Fitting a nanobody to the helical surface of C repressor

The site on C repressor posed a problem of mixed chemistry. Its helices and neighboring loops presented charged arginine, aspartate and lysine side chains right beside nonpolar phenylalanine, leucine, methionine and alanines. How was a binder to cover the greasy part while giving the polar groups suitable partners?

The target sequence was: MSAQPLSKLLKDRGFLLRDLAAAAKVDKATVTRWAQKRVPAERVLMVESLMGISRHDLRPDIYGPAKREGAAA

The starting design, a 116-residue nanobody, was: EVQLVESGGGLVQAGGSLGLSCSASGLTSSPAYSGWYRQAPGKQREFVARIYSTGATTYADTVKGRFTISRDNAKNTVYLQMNSLKPEDTAVYYCSSYVSGSREYWGQGTLVTVSS

Co-folded model of the target and the binder:
Amino acid sequence: MSAQPLSKLLKDRGFLLRDLAAAAKVDKATVTRWAQKRVPAERVLMVESLMGISRHDLRPDIYGPAKREGAAA
Amino acid sequence: EVQLVESGGGLVQAGGSLGLSCSASGLTSSPAYSGWYRQAPGKQREFVARIYSTGATTYADTVKGRFTISRDNAKNTVYLQMNSLKPEDTAVYYCSSYVSGSREYWGQGTLVTVSS
Repeated sequence: MSAQPLSKLLKDRGFLLRDLAAAAKVDKATVTRWAQKRVPAERVLMVESLMGISRHDLRPDIYGPAKREGAAA
Repeated sequence: EVQLVESGGGLVQAGGSLGLSCSASGLTSSPAYSGWYRQAPGKQREFVARIYSTGATTYADTVKGRFTISRDNAKNTVYLQMNSLKPEDTAVYYCSSYVSGSREYWGQGTLVTVSS
């Protein structure tokens, strides 16, 4: 799986980790742990909803990889 | 159809204040976040401020302490209060809103000119 780091996924959309912490109402330490490991399976859809980051980019091991063109659908 | 319309731009002297508004119509649900961006002539658009559905806010370092973003959910309106304005703040200011499962919507912009 070619998972991208959470910090890069956020940065590509103009966000920092603190923006995710603010959006999701979680501690900065919690988001730091997600960035060091991965977004928990039960949080993936929430992060997608709040930040617009595809579940396929967040956890390709669960949802499969994003398709090249048009994969965000 | 979704429309975002900015207002409140104009000419102001350095050190002055100006308040911007962004009215939204046609939204199907409350945005996950809304924000303000700006673009000076010949430069790339840059982030200014964002407010999340949680009520939390984030700011670009260049405006922190001088600008305040706020929201009135009942009116579907986002505000940017700009204090201690500098000539470097001169730009077209755009508002945006992101609705989950949809797209990021953008206004057409309002010009703010800060004279020395």

Every structure and outcome here was computed, so each statement about binding is a model's prediction rather than a measurement. Residues were numbered sequentially along each chain, not by an antibody scheme. Each mutant was made from, and compared with, the best design up to that point, which we will call the template.

1. We begin in the binder's CDR2, with Y to F at position 52. This mutant ranked worse. The tyrosine had rested against F15 and A23 of the target, and the phenylalanine kept that packing while also reaching M51. Removing a hydroxyl beside nonpolar residues looked harmless, and the contacts offered no explanation for the decline.

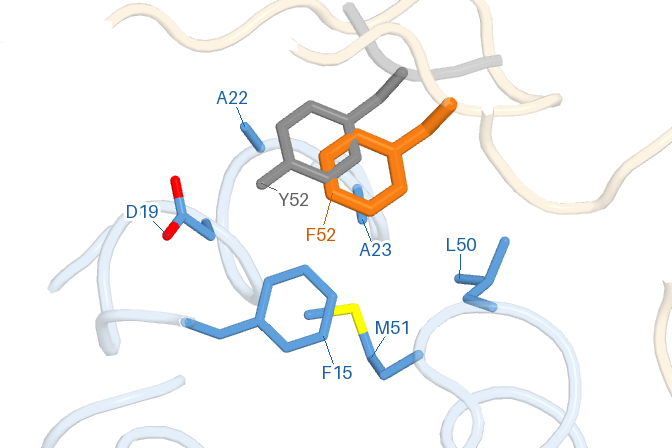
Y to F at binder position 52 beside target F15, A23 and M51, with the old side chain gray, the new one orange and target residues blue, as in all the close-ups. In every panel, a dashed line is a polar contact in that particular model; the text follows the consensus of the predictions, so the two can differ.

2. In CDR3, S to R at position 100 was computed to be unfavorable. The serine had hydrogen-bonded to the backbone and side chain of target S49, and the arginine did the same. The contacts left the result unexplained, although a long, charged side chain may have carried a cost without finding a new partner.

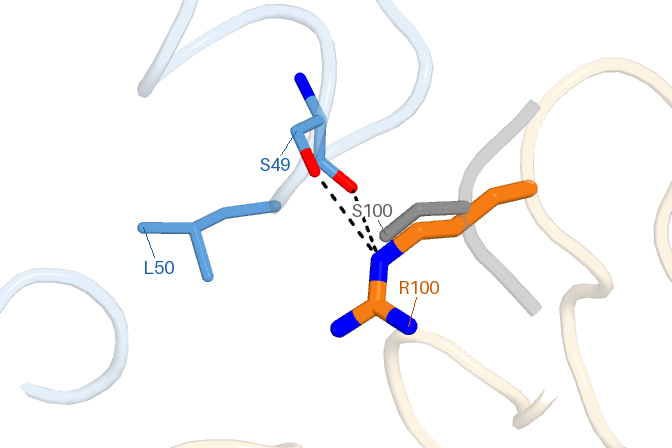
S to R at binder position 100, with target S49 and L50.

3. Back in CDR2, A to G at position 56 was predicted to improve binding greatly. The alanine had pressed against target A22, whereas the glycine only grazed A22 and K25. Look, though, at its neighbors: binder T58 now packed against target R18, and the backbone of binder Y59 hydrogen-bonded to that arginine, while binder Y52 lost touch with target F15. Removing the methyl group probably let the loop settle closer to the helix, perhaps helped by glycine's backbone freedom. This mutant became the template.

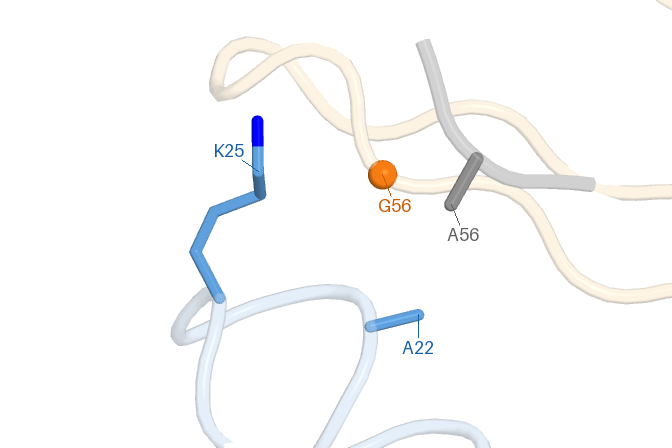
A to G at binder position 56, with target A22 and K25.

4. With Y to D at position 52, the design ranked far lower. In the new template, the tyrosine hydrogen-bonded to target D19 and lay against D19, A22, A23 and M51. The aspartate mutant could not be placed on the target with confidence. Presumably it suffered both from losing the ring and from bringing a negative charge close to D19.

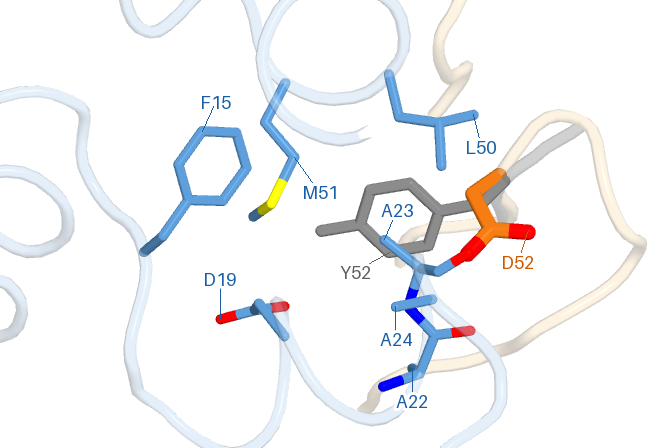
Y to D at binder position 52, laid onto the template's pose, with target F15, D19, A22, A23 and M51.

5. Nearby in CDR2, R to Y at position 50 was predicted to impair binding severely. The arginine had packed against target F15 and formed a salt bridge with D19; the tyrosine touched both but had no charge to offer. Binder Y33 gained a hydrogen bond to target R13 but left M51, and binder Y52 regained F15 but lost its hydrogen bond to D19. Binder T58 also slipped off target R18. The salt bridge seemed to have anchored the whole arrangement.

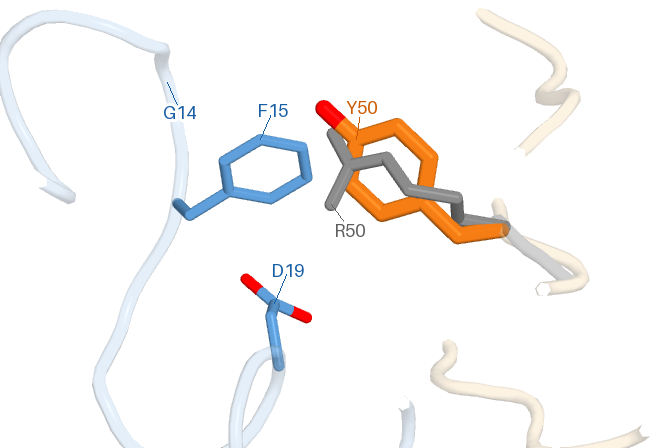
R to Y at binder position 50, with target G14, F15 and D19.

6. Y to F at position 52 was tried again, now alongside G56, and it ranked better. The phenylalanine gave up the hydrogen bond to target D19, kept the packing on D19, A22, A23 and M51, and added F15. The same mutation had thus given opposite results in different backgrounds. A plausible reading was that glycine had reseated the loop, so that a plain ring now fitted the nonpolar patch better. The template from here carried both G56 and F52.

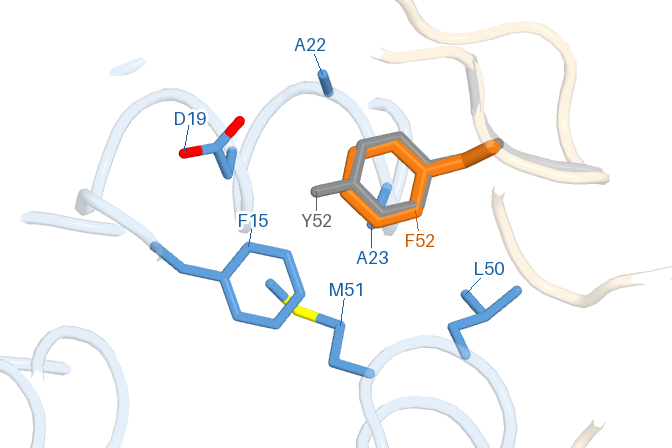
Y to F at binder position 52 in the G56 background, with target F15, D19, A22, A23 and M51.

7. Reversing a charge, R to D at position 50, was computed to be strongly unfavorable. Besides pairing with target D19 and packing on F15, the template's arginine hydrogen-bonded to the backbone of G14. With aspartate, no reliable complex emerged. A short acid would be expected to repel D19, and together with the tyrosine result this pointed to a need for a long, positive side chain.

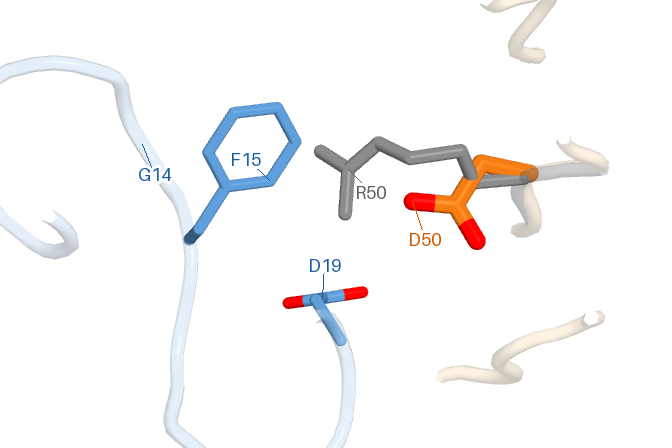
R to D at binder position 50, laid onto the template's pose, with target G14, F15 and D19.

8. The mutant with G to N at position 56 ranked much worse. Where glycine had only brushed target A22, asparagine packed against it and hydrogen-bonded to its backbone. But binder T54 lost its hydrogen bond to the backbone of target A23, along with its packing on L50. The added side chain apparently propped the loop away, so local gains came at a neighbor's expense.

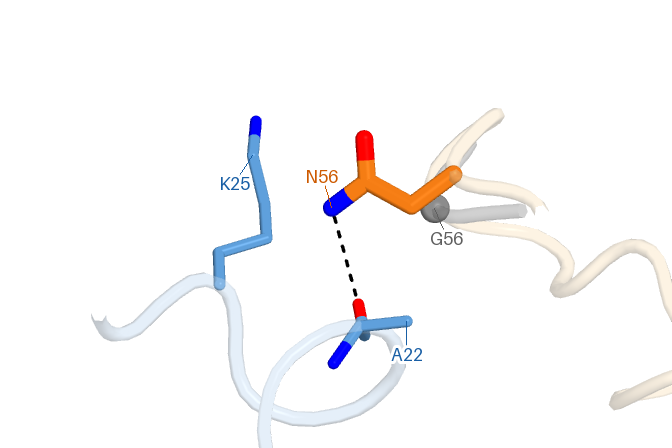
G to N at binder position 56, with target A22 and K25.

9. Further along CDR2, T to Q at position 58 was predicted to impair binding sharply. Threonine had packed against target R18 and D19 and hydrogen-bonded to D19. Glutamine kept the packing but bonded to the backbone of R18 instead, and the backbone of binder Y59 lost its own bond to R18. The longer side chain probably spoiled a close fit.

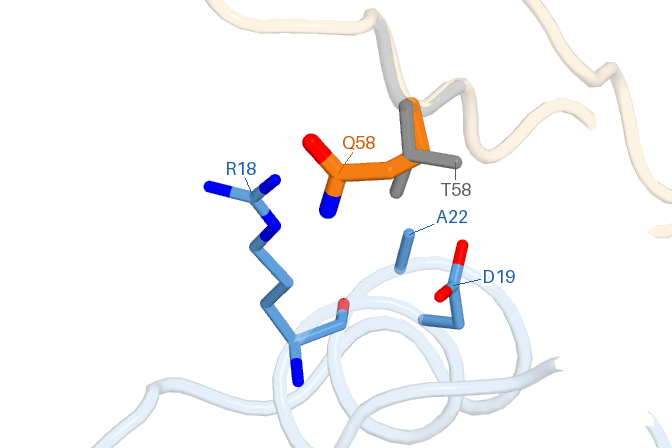
T to Q at binder position 58, with target R18, D19 and A22.

10. In CDR1, A to Q at position 32 ranked lower. The alanine had sat against target L50, and the glutamine touched S49 as well. Meanwhile binder S100 lost its packing on S49 and its hydrogen bond to that side chain. A larger, polar residue may have crowded this corner while suiting the leucine less well.

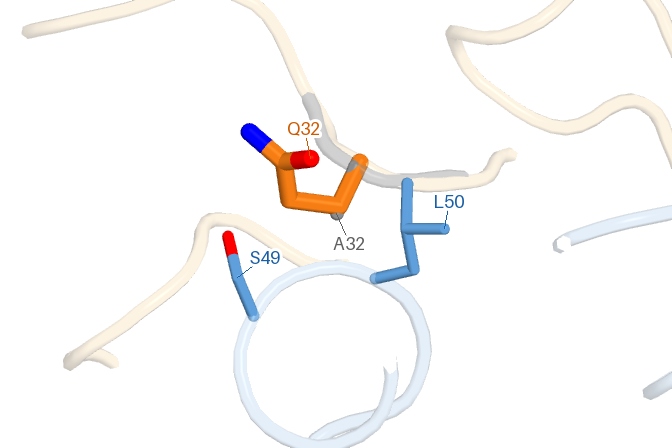
A to Q at binder position 32, with target S49 and L50.

11. Returning to CDR2, T to I at position 54 was computed to be highly unfavorable. The threonine had hydrogen-bonded to the backbone of target A23 and packed against A23, K25 and L50. Isoleucine retained only the packing on A23 and K25, and binder F52 came away from target F15. Both side chains are branched, so the likely culprits were the missing hydroxyl and the extra bulk.

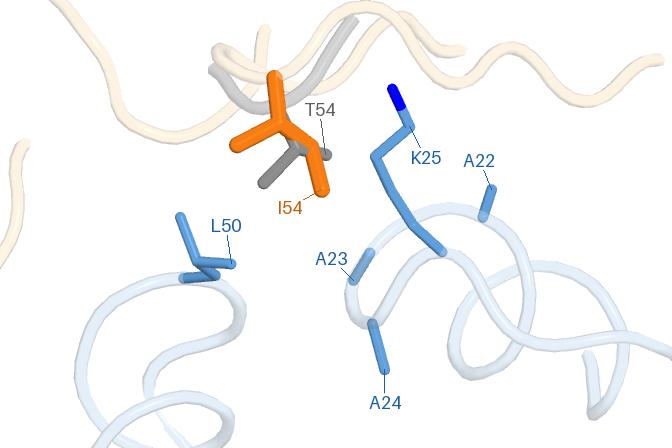
T to I at binder position 54, with target A23, K25 and L50.

12. With G to E at position 56, the mutant ranked far worse. Glycine had lain just within reach of target A22, but the glutamate design had no dependable pose. One might have imagined a salt bridge to nearby target K25; more probably, there was no room for the side chain.

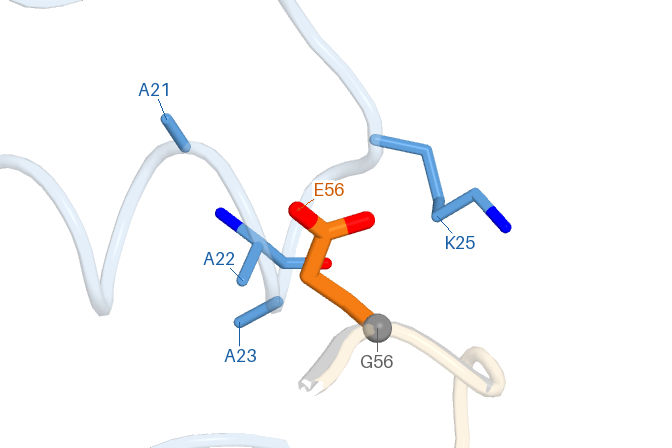
G to E at binder position 56, laid onto the template's pose, with target A21, A22, A23 and K25.

13. A nonpolar substitution, G to V at position 56, was predicted to impair binding greatly. Glycine's light touch on target A22 again gave way to a complex that could not be modelled confidently. Alanine, asparagine, glutamate and valine had all fared much worse than glycine, which implicated size or backbone shape more than polarity.

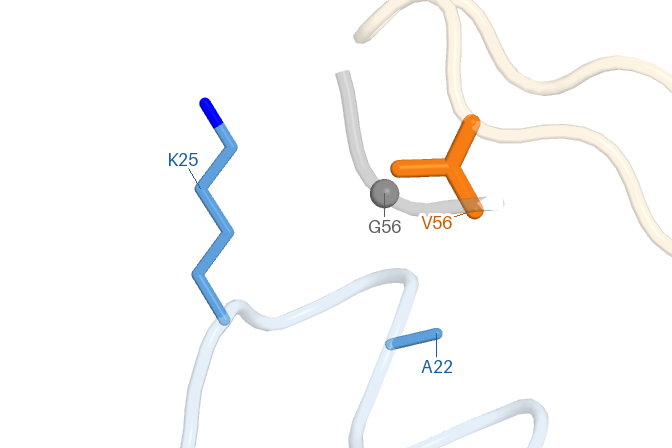
G to V at binder position 56, with target A22 and K25.

14. T to D at position 54 ranked much lower. In place of threonine's snug fit against target A23, K25 and L50, there was no trustworthy pose. Charged aspartate, like isoleucine, cannot donate a side-chain hydrogen bond to a backbone carbonyl. That shared lack supported a role for the threonine hydroxyl at A23.

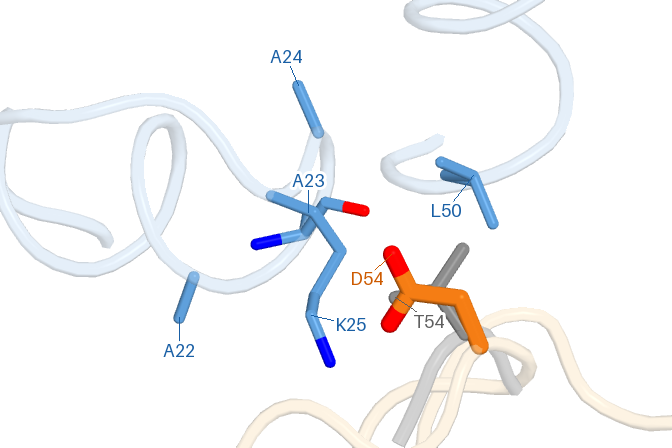
T to D at binder position 54, laid onto the template's pose, with target A23, K25 and L50.

15. Also in CDR2, T to F at position 57 was computed to be roughly neutral. Threonine and phenylalanine alike made only glancing contact with target A22. This side chain probably pointed away from the interface, and the template kept its threonine.

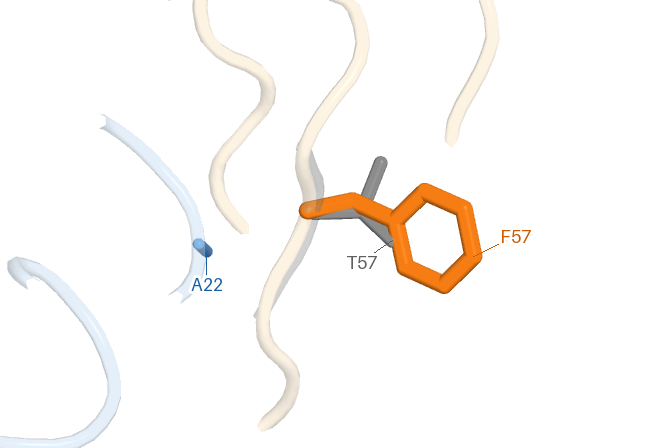
T to F at binder position 57, with target A22.

16. In CDR3, Y to F at position 98 ranked about the same. Either ring packed against target G52, suggesting that the hydroxyl mattered little. Binder S100 lost its hydrogen bond to the side chain of target S49 at no evident cost. The tyrosine was retained.

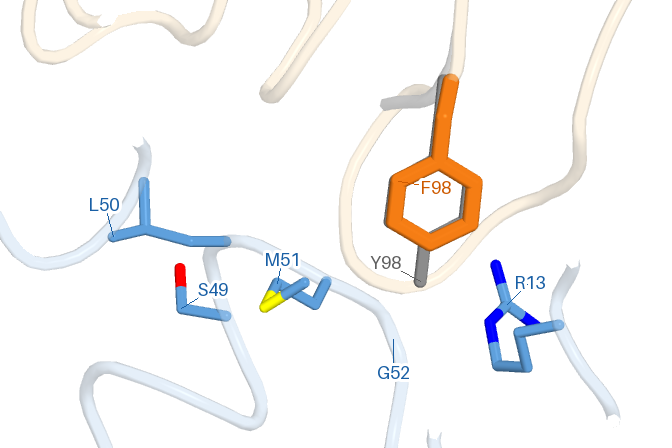
Y to F at binder position 98, with target S49, M51 and G52.

The best design overall was therefore mutant 6, carrying A to G at position 56 and Y to F at position 52. It ranked far better than the start, and its interface was predicted with confidence.

Its sequence was: EVQLVESGGGLVQAGGSLGLSCSASGLTSSPAYSGWYRQAPGKQREFVARIFSTGGTTYADTVKGRFTISRDNAKNTVYLQMNSLKPEDTAVYYCSSYVSGSREYWGQGTLVTVSS

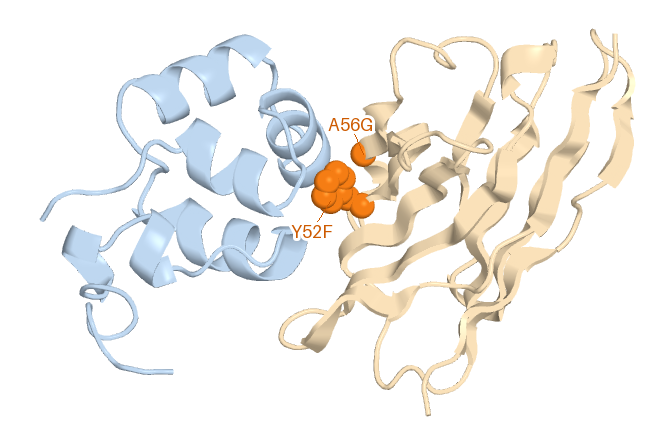
The final complex, with the target pale blue, the binder pale orange and the side chains that differ from the start as orange spheres.

So what did this target want? The predictions favored an interface carried by a closely seated CDR2, with glycine at position 56 facing target A22. Given that glycine, they favored phenylalanine at 52 over target F15, A23 and M51. They called for arginine at 50 to pair with target D19, and for small, hydroxyl-bearing threonines at 54 and 58 to bond with the A23 backbone and D19, respectively.

Around this core, a small residue at binder position 32 suited target L50, serine was preferred to arginine at 100, and positions 57 and 98 tolerated phenylalanine. Binder Y33 covered target F15 and M51, and binder Y59 and D61 engaged target R18, though these binder positions were never varied. The predictions argued against any side chain at 56, against aspartate at 50, 52 or 54, and against added bulk at 32, 54 or 58, even when it brought a new contact.